Student: The target is a peptidase M24 domain-containing protein from Alphaproteobacteria: MVHYRPTNASKRVLDKNSLYLIDSGGQYVDGTTDVTRTVAIGKPTAEMKRHYSLVLKAHIGIATARFPKGTRGQDLDPFARRPLWEAGIDFDHGTGHGVGSYLSVHEGPQRLSRLGSEVLEPGMILSNEPGYYREGQYGIRLENLILVTPLTKIEGGEREMMGFETLTLVPFDRRLIDPKLFDPSELAWLNAYHARVRREVEPLILSDDRPWLRHATQKIG

The starting design is a 66-residue minibinder: RRRRRRRDRYLIPLKAPKGPDGPRSPVEEARIFFSPRDPDTVSVEVEFIDRDGRIVSSYVEVIPLR

The two are predicted to dock like this:
Amino acid sequence: MVHYRPTNASKRVLDKNSLYLIDSGGQYVDGTTDVTRTVAIGKPTAEMKRHYSLVLKAHIGIATARFPKGTRGQDLDPFARRPLWEAGIDFDHGTGHGVGSYLSVHEGPQRLSRLGSEVLEPGMILSNEPGYYREGQYGIRLENLILVTPLTKIEGGEREMMGFETLTLVPFDRRLIDPKLFDPSELAWLNAYHARVRREVEPLILSDDRPWLRHATQKIG
Amino acid sequence: RRRRRRRDRYLIPLKAPKGPDGPRSPVEEARIFFSPRDPDTVSVEVEFIDRDGRIVSSYVEVIPLR
Repeated sequence: MVHYRPTNASKRVLDKNSLYLIDSGGQYVDGTTDVTRTVAIGKPTAEMKRHYSLVLKAHIGIATARFPKGTRGQDLDPFARRPLWEAGIDFDHGTGHGVGSYLSVHEGPQRLSRLGSEVLEPGMILSNEPGYYREGQYGIRLENLILVTPLTKIEGGEREMMGFETLTLVPFDRRLIDPKLFDPSELAWLNAYHARVRREVEPLILSDDRPWLRHATQKIG
Repeated sequence: RRRRRRRDRYLIPLKAPKGPDGPRSPVEEARIFFSPRDPDTVSVEVEFIDRDGRIVSSYVEVIPLR
């Protein structure tokens, strides 16, 4: 699995306009802290915004997936990759891995990957972390944790479906989003996600940080 | 690092999943600061902060700019 970490940059030189990938998996948890964001340094180029937006479309494709009983992670991995494949790009790691329960220090067997053969069951937690890496220039990874939801009936549907609830509440960097690349349902998801981030996170952070959060969660598109 | 210049920041609020009786999880947030120290470098400082505003962990990466 490819990990991009900001810990050994002595061999790296960044352009003044570049991307910084932050993988903040921490040891300070009463739960998991697996979250990755990619943040602009300086002014993003159009190409950076296109790549970031494609990875975000990949992330949304997983986050909004509905799937029946018996579905395995390997069945869903292409949901993330499709917008990247249509653009002729890919990433060389699984879309997501399992996360253990509250008291577990080990990942579960479930994965969103070509090798993810475990059946997804309600209550399982996985990462949703598609990426794109341009060697020698920048890497993008957008990671949230997601929870498999109970089977429910969809109006007009014949089979009960599971889905995902996004557990991680961190804004995506609006400076890197090109709204023209998203369809209306994707923009609706993204804006609803940012509204939820603002609503649930603002009372939990320091008052000095709240203006940043309000700006970071403003409507897109 | 220039303490007089405003630092760009990006927050990563760390909201952990809770059990069904979920007492409020101590929210740790990460503050990421991008501080140009001189025209040829950027400092990236990441601070992990508890609910009381105390820094419980941090690291700094200094990156040359082209």

Where do they meet?

Tutor: The binder's first strand runs past target Val35, Arg37, Val170, Asp209 and Trp212. Its other strands reach target Tyr20, Ile22 and Ile41, and its tail pairs with the backbone of target Leu14. All structures and binding outcomes here are computed, not measured. Each variant is compared with the template, the best design so far.

Student: Take Tyr10Ile, Phe48Ser and Glu61Arg. Binder Tyr10 lies against target Arg37, Val39, Asp173 and Trp212 and hydrogen-bonds to the target backbone. Binder Phe48 has no steady partner, while Glu61 hydrogen-bonds to target Tyr20. Do these replacements mature affinity?

Tutor: No, predicted affinity erodes sharply, and no reliable pose emerges. Losing the hydrogen bonds of binder Tyr10 or Glu61 could explain it, but the effects cannot be separated.

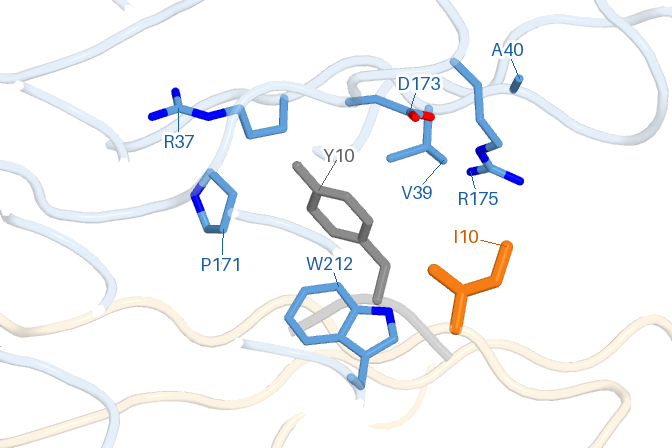
Tyr10Ile near target Arg37, Asp173 and Trp212, with the old side chain gray, the new one orange and target residues blue. Dashes in these pictures mark polar contacts in a single prediction; some don't hold up in repeat predictions, and the text doesn't count them.

Student: Consider Leu11Phe, Ser57Asp and Val62Ala. Only the leucine has steady partners, target Asp209 and Trp212. Is complex formation favoured?

Tutor: It is predicted to be disfavoured. The binder's placement is uncertain, so crowding by the larger ring is only a guess.

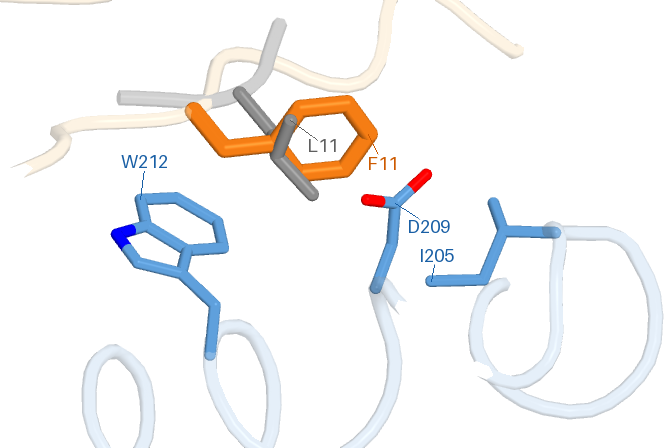
Leu11Phe beside target Ile205, Asp209 and Trp212.

Student: Now pair Leu11Phe with Leu65Met, in the tail, where leucine touches target Leu14 and Lys16. Does this outperform the template?

Tutor: No, it underperforms in predicted binding, again without a dependable pose. The shared Leu11Phe is suspect, though it has not appeared alone.

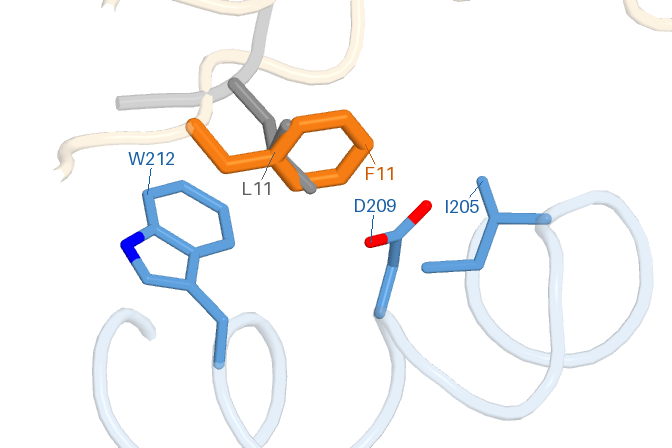
Leu11Phe with target Ile205, Asp209 and Trp212.

Student: What about Ile12His and Ala16Met? The isoleucine rests on target Val35 and Val170, and the loop alanine has no regular contact. Does affinity mature?

Tutor: No, it is expected to erode. The new contacts are unresolved, but polar histidine may suit those greasy valines poorly.

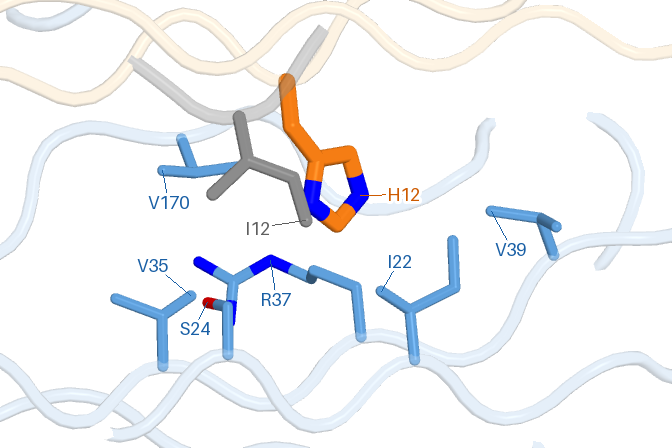
Ile12His among target Ile22, Val35 and Val170.

Student: Next are Lys15Tyr and Glu61Arg. The loop lysine forms a salt bridge with target Glu200, and the glutamate bonds to target Tyr20. Is the complex favoured?

Tutor: Disfavoured, in the prediction, with no clear placement. Either lost polar interaction could be responsible.

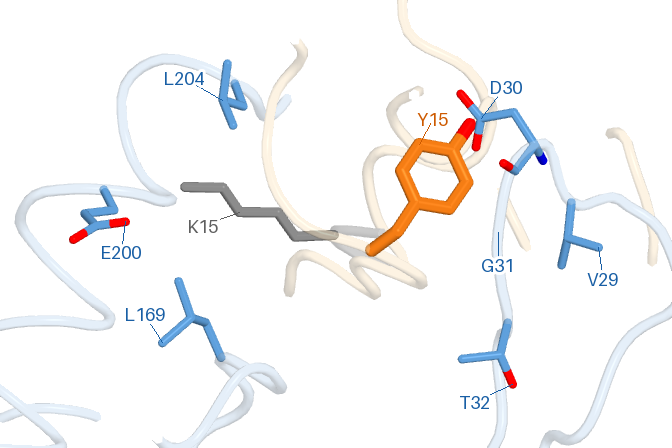
Lys15Tyr laid onto the earlier pose, near target Glu200 and Leu204.

Student: Try Asp8Phe and Ile12Met in the first strand. The aspartate lacks a steady partner, and the isoleucine meets target Val35 and Val170. Does this variant outperform?

Tutor: Yes, it is predicted to bind better and becomes the template. Binder Phe8 meets target Asp209 and Trp212, while Met12 keeps both valines and adds target Ile22 and Arg37. The extra packing from a ring and a long, flexible chain may outweigh binder Arg9's lost salt bridge to target Asp209.

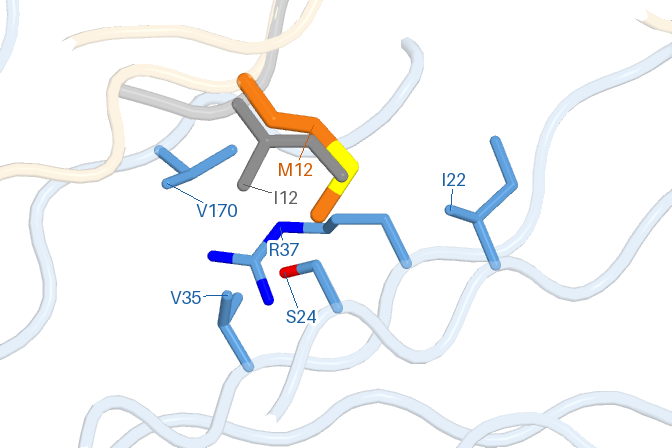
Ile12Met among target Ile22, Val35, Arg37 and Val170.

Student: How about Pro17Gln, Arg24Tyr and Ser58Ile? The proline touches target Leu167, the arginine grazes target Asp30, and the serine has no lasting contact. Is this affinity-maturing?

Tutor: No, computed affinity falls. Without a trustworthy pose, the contacts cannot say why.

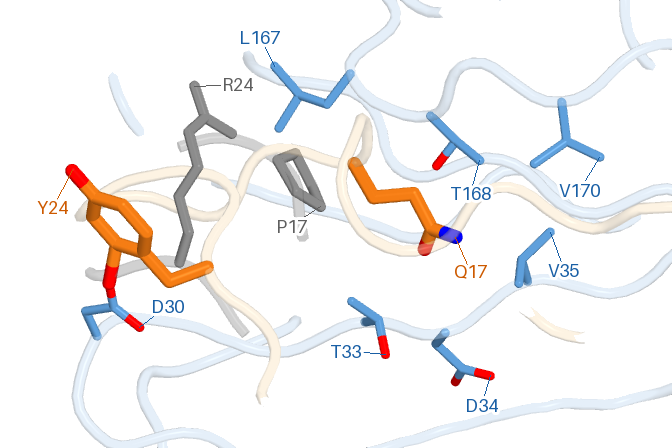
Pro17Gln and Arg24Tyr near target Asp30 and Leu167.

Student: Suppose Arg24Tyr comes with Tyr59Thr. That fourth-strand tyrosine only brushes target Tyr4, Tyr20 and Ile22. Is formation favoured or disfavoured?

Tutor: Strongly disfavoured, by prediction, with no settled pose. The lost ring may support the binder's sheet, since such light contacts hardly explain the drop.

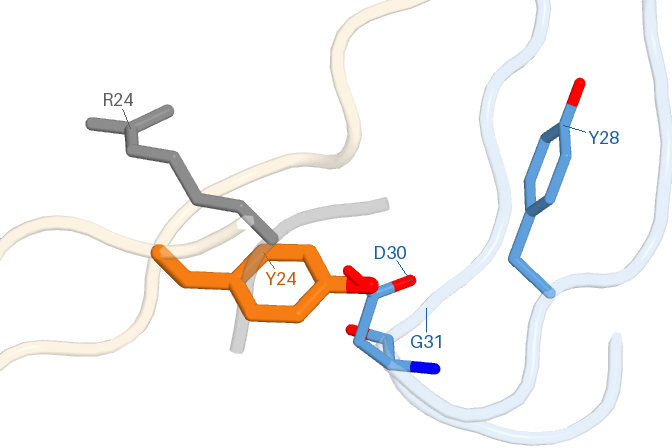
Arg24Tyr laid onto the earlier pose, near target Tyr28 and Asp30.

Student: Take Glu29Tyr and Val42Leu. The second-strand glutamate touches target Ile205 and bonds to the backbone of target Leu206, close to target Asp209. The third-strand valine has no steady contact. Does this outperform the template?

Tutor: Yes, by a large predicted margin, and both replacements are kept. Binder Tyr29 retains the backbone bond and adds a hydrogen bond to target Asp209, while Leu42 reaches target Ile41. Trading charge repulsion for a hydrogen bond plausibly helps. The pose also shifts, moving binder Phe8 onto target Ile41 and Arg175, so the credit is hard to assign.

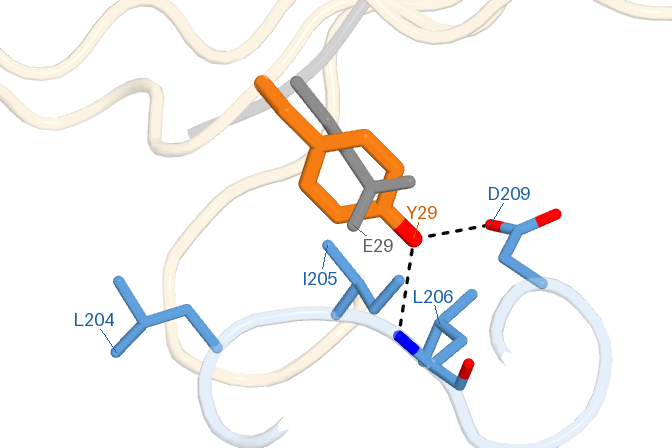
Glu29Tyr beside target Ile205, Leu206 and Asp209.

Student: In the loops, consider Lys15Pro and Pro39Asp. The lysine now just skims target Thr33, and the proline target Lys16. Does affinity mature?

Tutor: No, predicted affinity stays flat, and the template stands. Binder Pro15 gains a backbone hydrogen bond with target Thr33, perhaps offset by packing lost at binder Phe8 and Pro17.

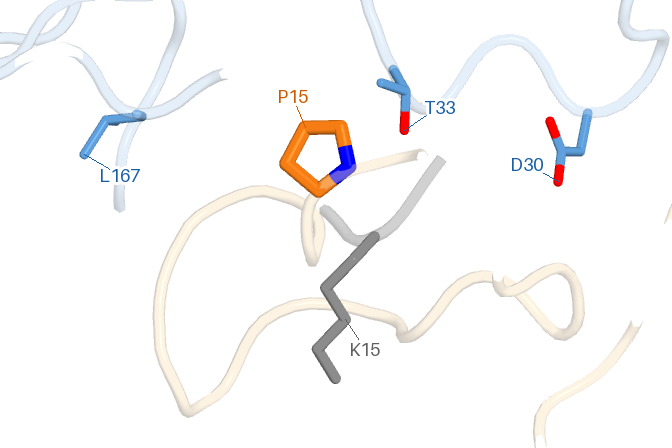
Lys15Pro near target Asp30, Thr33 and Leu167.

Student: What of Pro13Tyr, Arg24Tyr and Ala30Leu? The first-strand proline sits on target Val170 and Val201, the arginine grazes target Asp30, and the alanine has no regular partner. Is the complex favoured?

Tutor: Favoured, in the prediction, and all three carry forward. Binder Tyr13 lies against target Val201 and Leu204, while the other two make only glancing contact. A broad ring may suit that hydrophobic helix face. Arg24Tyr is evidently tolerable here, despite appearing in two weaker variants.

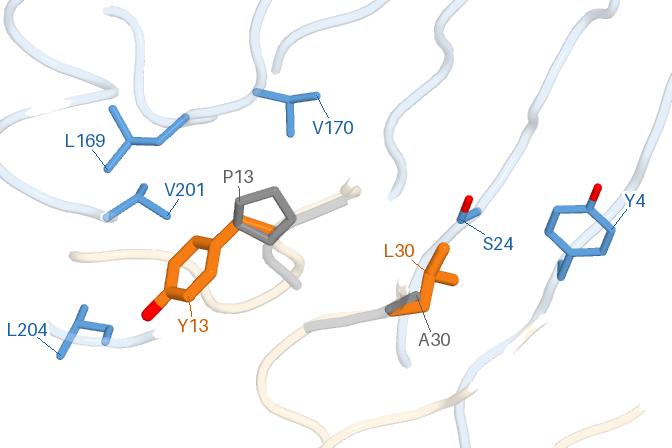
Pro13Tyr and Ala30Leu with target Tyr4, Ser24, Val201 and Leu204.

Student: Now Pro17Gln and Glu28Ile. The proline rests on target Leu167, and the glutamate brushes target Leu204. Does this variant outperform?

Tutor: No, predicted binding is alike, so neither stays. Binder Ile28 settles against target Leu204, but Gln17 scarcely reaches target Leu167, possibly an even trade.

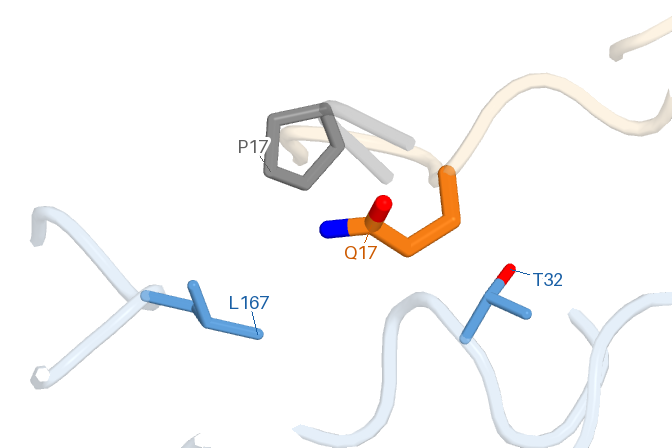
Pro17Gln near target Thr32 and Leu167, with the old binder laid onto the new pose.

Student: Try Arg9Gln, Glu28Ile and Phe33Thr. The arginine now forms salt bridges with target Asp208 and Asp209, the glutamate skims target Leu204, and the phenylalanine has no steady contact. Is this affinity-maturing?

Tutor: No, modelled affinity is level, and the template stays. Binder Gln9 loses the bridges but keeps a backbone hydrogen bond to target Trp212. The bridges may add little, or binder Ile28's packing against target Leu204 may compensate.

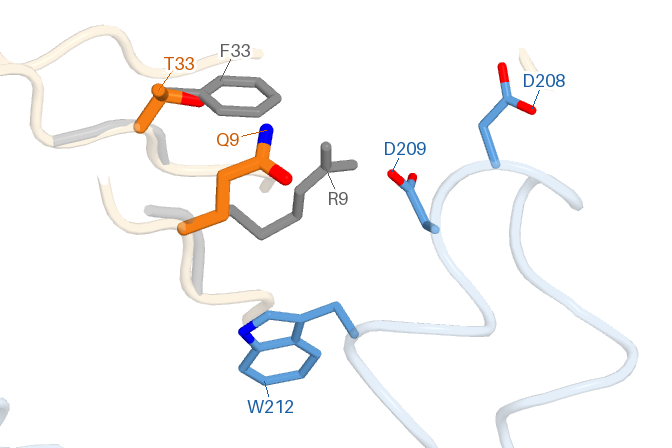
Arg9Gln and Phe33Thr with target Asp208, Asp209 and Trp212.

Student: Consider Pro26Asn, Pro39Asp and Ser57Asp. Only binder Pro39 has a steady contact, a backbone hydrogen bond to target Lys16. Is formation favoured?

Tutor: It is predicted to be favoured, and this becomes the template. Binder Asp57, on the fourth strand, hydrogen-bonds to target His3, while neither new loop residue holds a contact. A carboxylate is a good partner for histidine and may explain the gain, though nothing isolates it. This also makes Ser57Asp a less likely culprit in its earlier appearance with Leu11Phe.

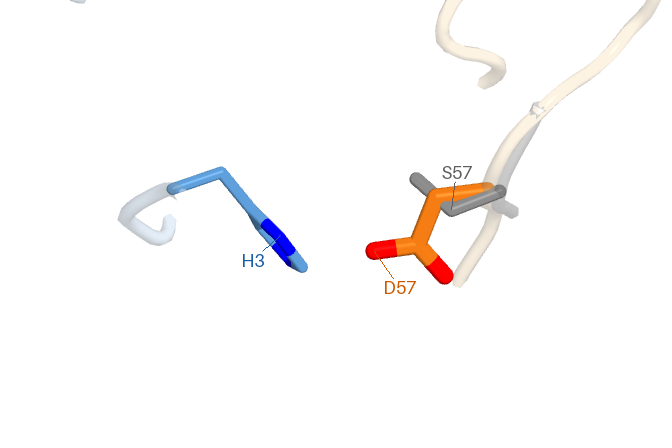
Ser57Asp beside target His3.

Student: What about Pro17Gln and Pro20Leu? The first loop proline now touches target Leu169, and the second has no lasting partner. Do they outperform the template?

Tutor: No, the two designs are expected to bind alike, so nothing carries forward. Binder Gln17 pairs backbones with target Leu167, and Leu20 meets target Ser101. A floppier loop might cancel those gains.

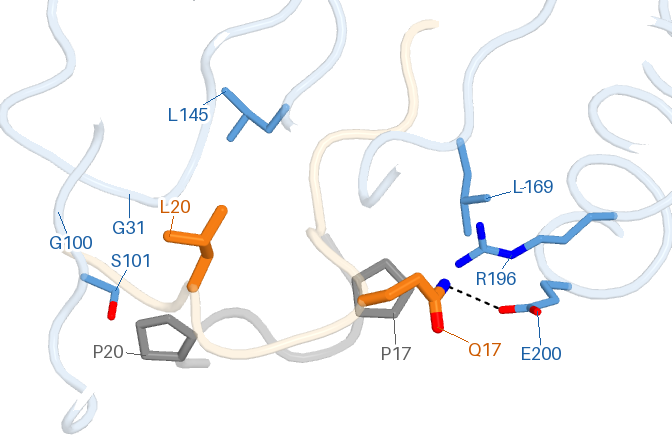
Pro20Leu and Pro17Gln near target Ser101 and Leu169.

Student: Take Ala16Pro and Asp50Asn, both in loops. The alanine now lies on target Leu167, and the aspartate has no regular contact. Does affinity mature?

Tutor: No, computed affinity holds steady, and neither is adopted. Binder Pro16 touches both target Leu167 and Leu169, but extra contact here seems to bring little.

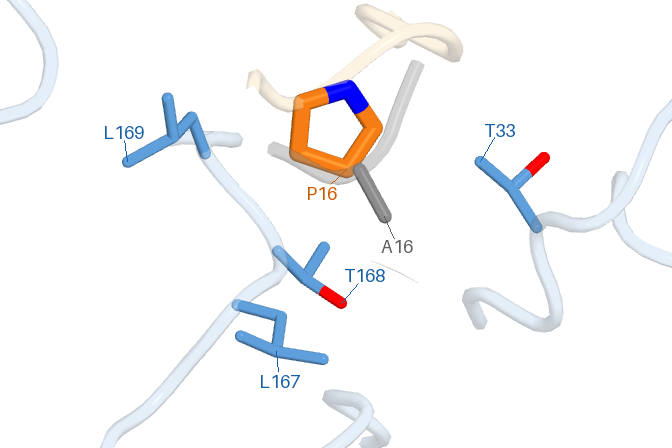
Ala16Pro beside target Leu167 and Leu169.

Student: Now Lys18Ile, Tyr29Glu and Glu61Lys. The lysine forms a salt bridge with target Glu165, the tyrosine bonds to target Leu206 and Asp209, and the glutamate to target Tyr20. Is the complex favoured?

Tutor: It is heavily disfavoured in the prediction, with no credible pose. Renewed repulsion from target Asp209 would fit the earlier result at binder position 29, but either other replacement could contribute.

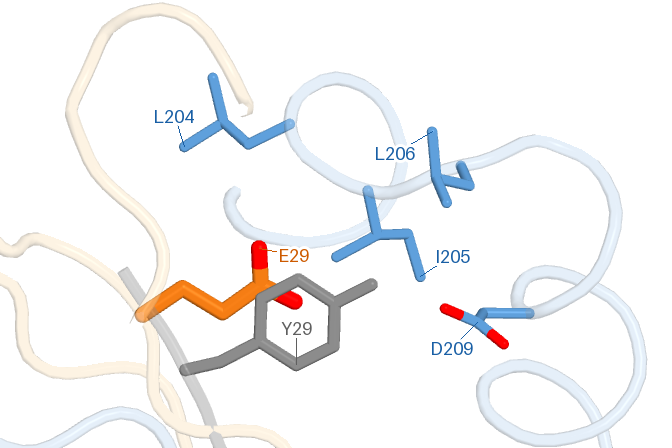
Tyr29Glu near target Ile205, Leu206 and Asp209.

Student: Consider Tyr13Asp and Leu42Asn. The tyrosine covers target Leu169, Val201 and Leu204, and the leucine meets target Ile41. Does this variant outperform?

Tutor: No, it falls far behind in predicted binding. The pose shifts, binder Asp13 loses target Leu204, and Asn42 loses target Ile41. Binder Tyr10 also gives up its bond to the backbone of target Asp173. Small polar side chains probably cover these hydrophobic patches poorly.

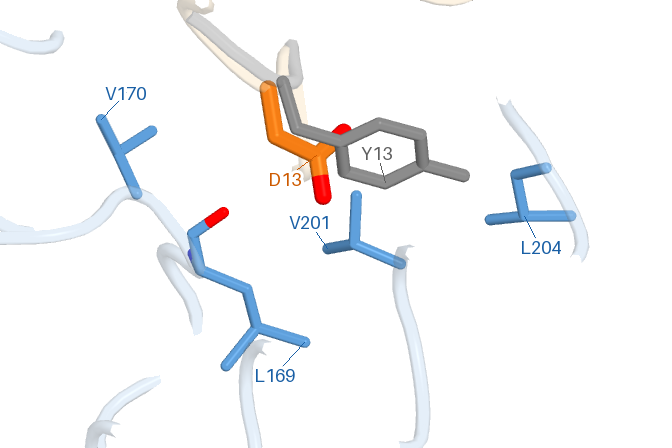
Tyr13Asp among target Leu169, Val201 and Leu204.

Student: Which design is best overall?

Tutor: The one carrying Asp8Phe, Ile12Met, Pro13Tyr, Arg24Tyr, Pro26Asn, Glu29Tyr, Ala30Leu, Pro39Asp, Val42Leu and Ser57Asp. It has a confidently modelled interface and is predicted to bind far better than the start. Its sequence is: RRRRRRRFRYLMYLKAPKGPDGPYSNVEYLRIFFSPRDDDTLSVEVEFIDRDGRIVDSYVEVIPLR

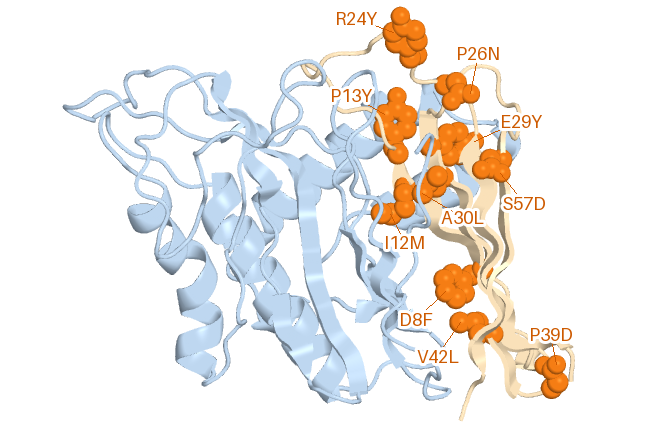
The final complex, with the target pale blue, the binder pale orange and side chains that differ from the start as orange spheres.

Student: So what does this target want from a binder?

Tutor: The replacements come in groups, so individual roles are inferred. The predictions favour large hydrophobic or aromatic side chains on the binder's strands: Phe8 and Leu42 against target Ile41, Met12 against target Ile22 and Val35, and Tyr13 against target Val201 and Leu204. They also favour well-placed hydrogen bonds, from binder Tyr10 to the target backbone, Tyr29 to target Asp209, Asp57 to target His3 and Glu61 to target Tyr20.

They lean against polar residues such as histidine at binder position 12, aspartate at 13 and asparagine at 42, and against negative charge at 29 or positive charge at 61. Binder Tyr10, Leu11 and Tyr59 are safest left alone. Extra contacts in the binder loop from 15 to 20 bring no predicted gain.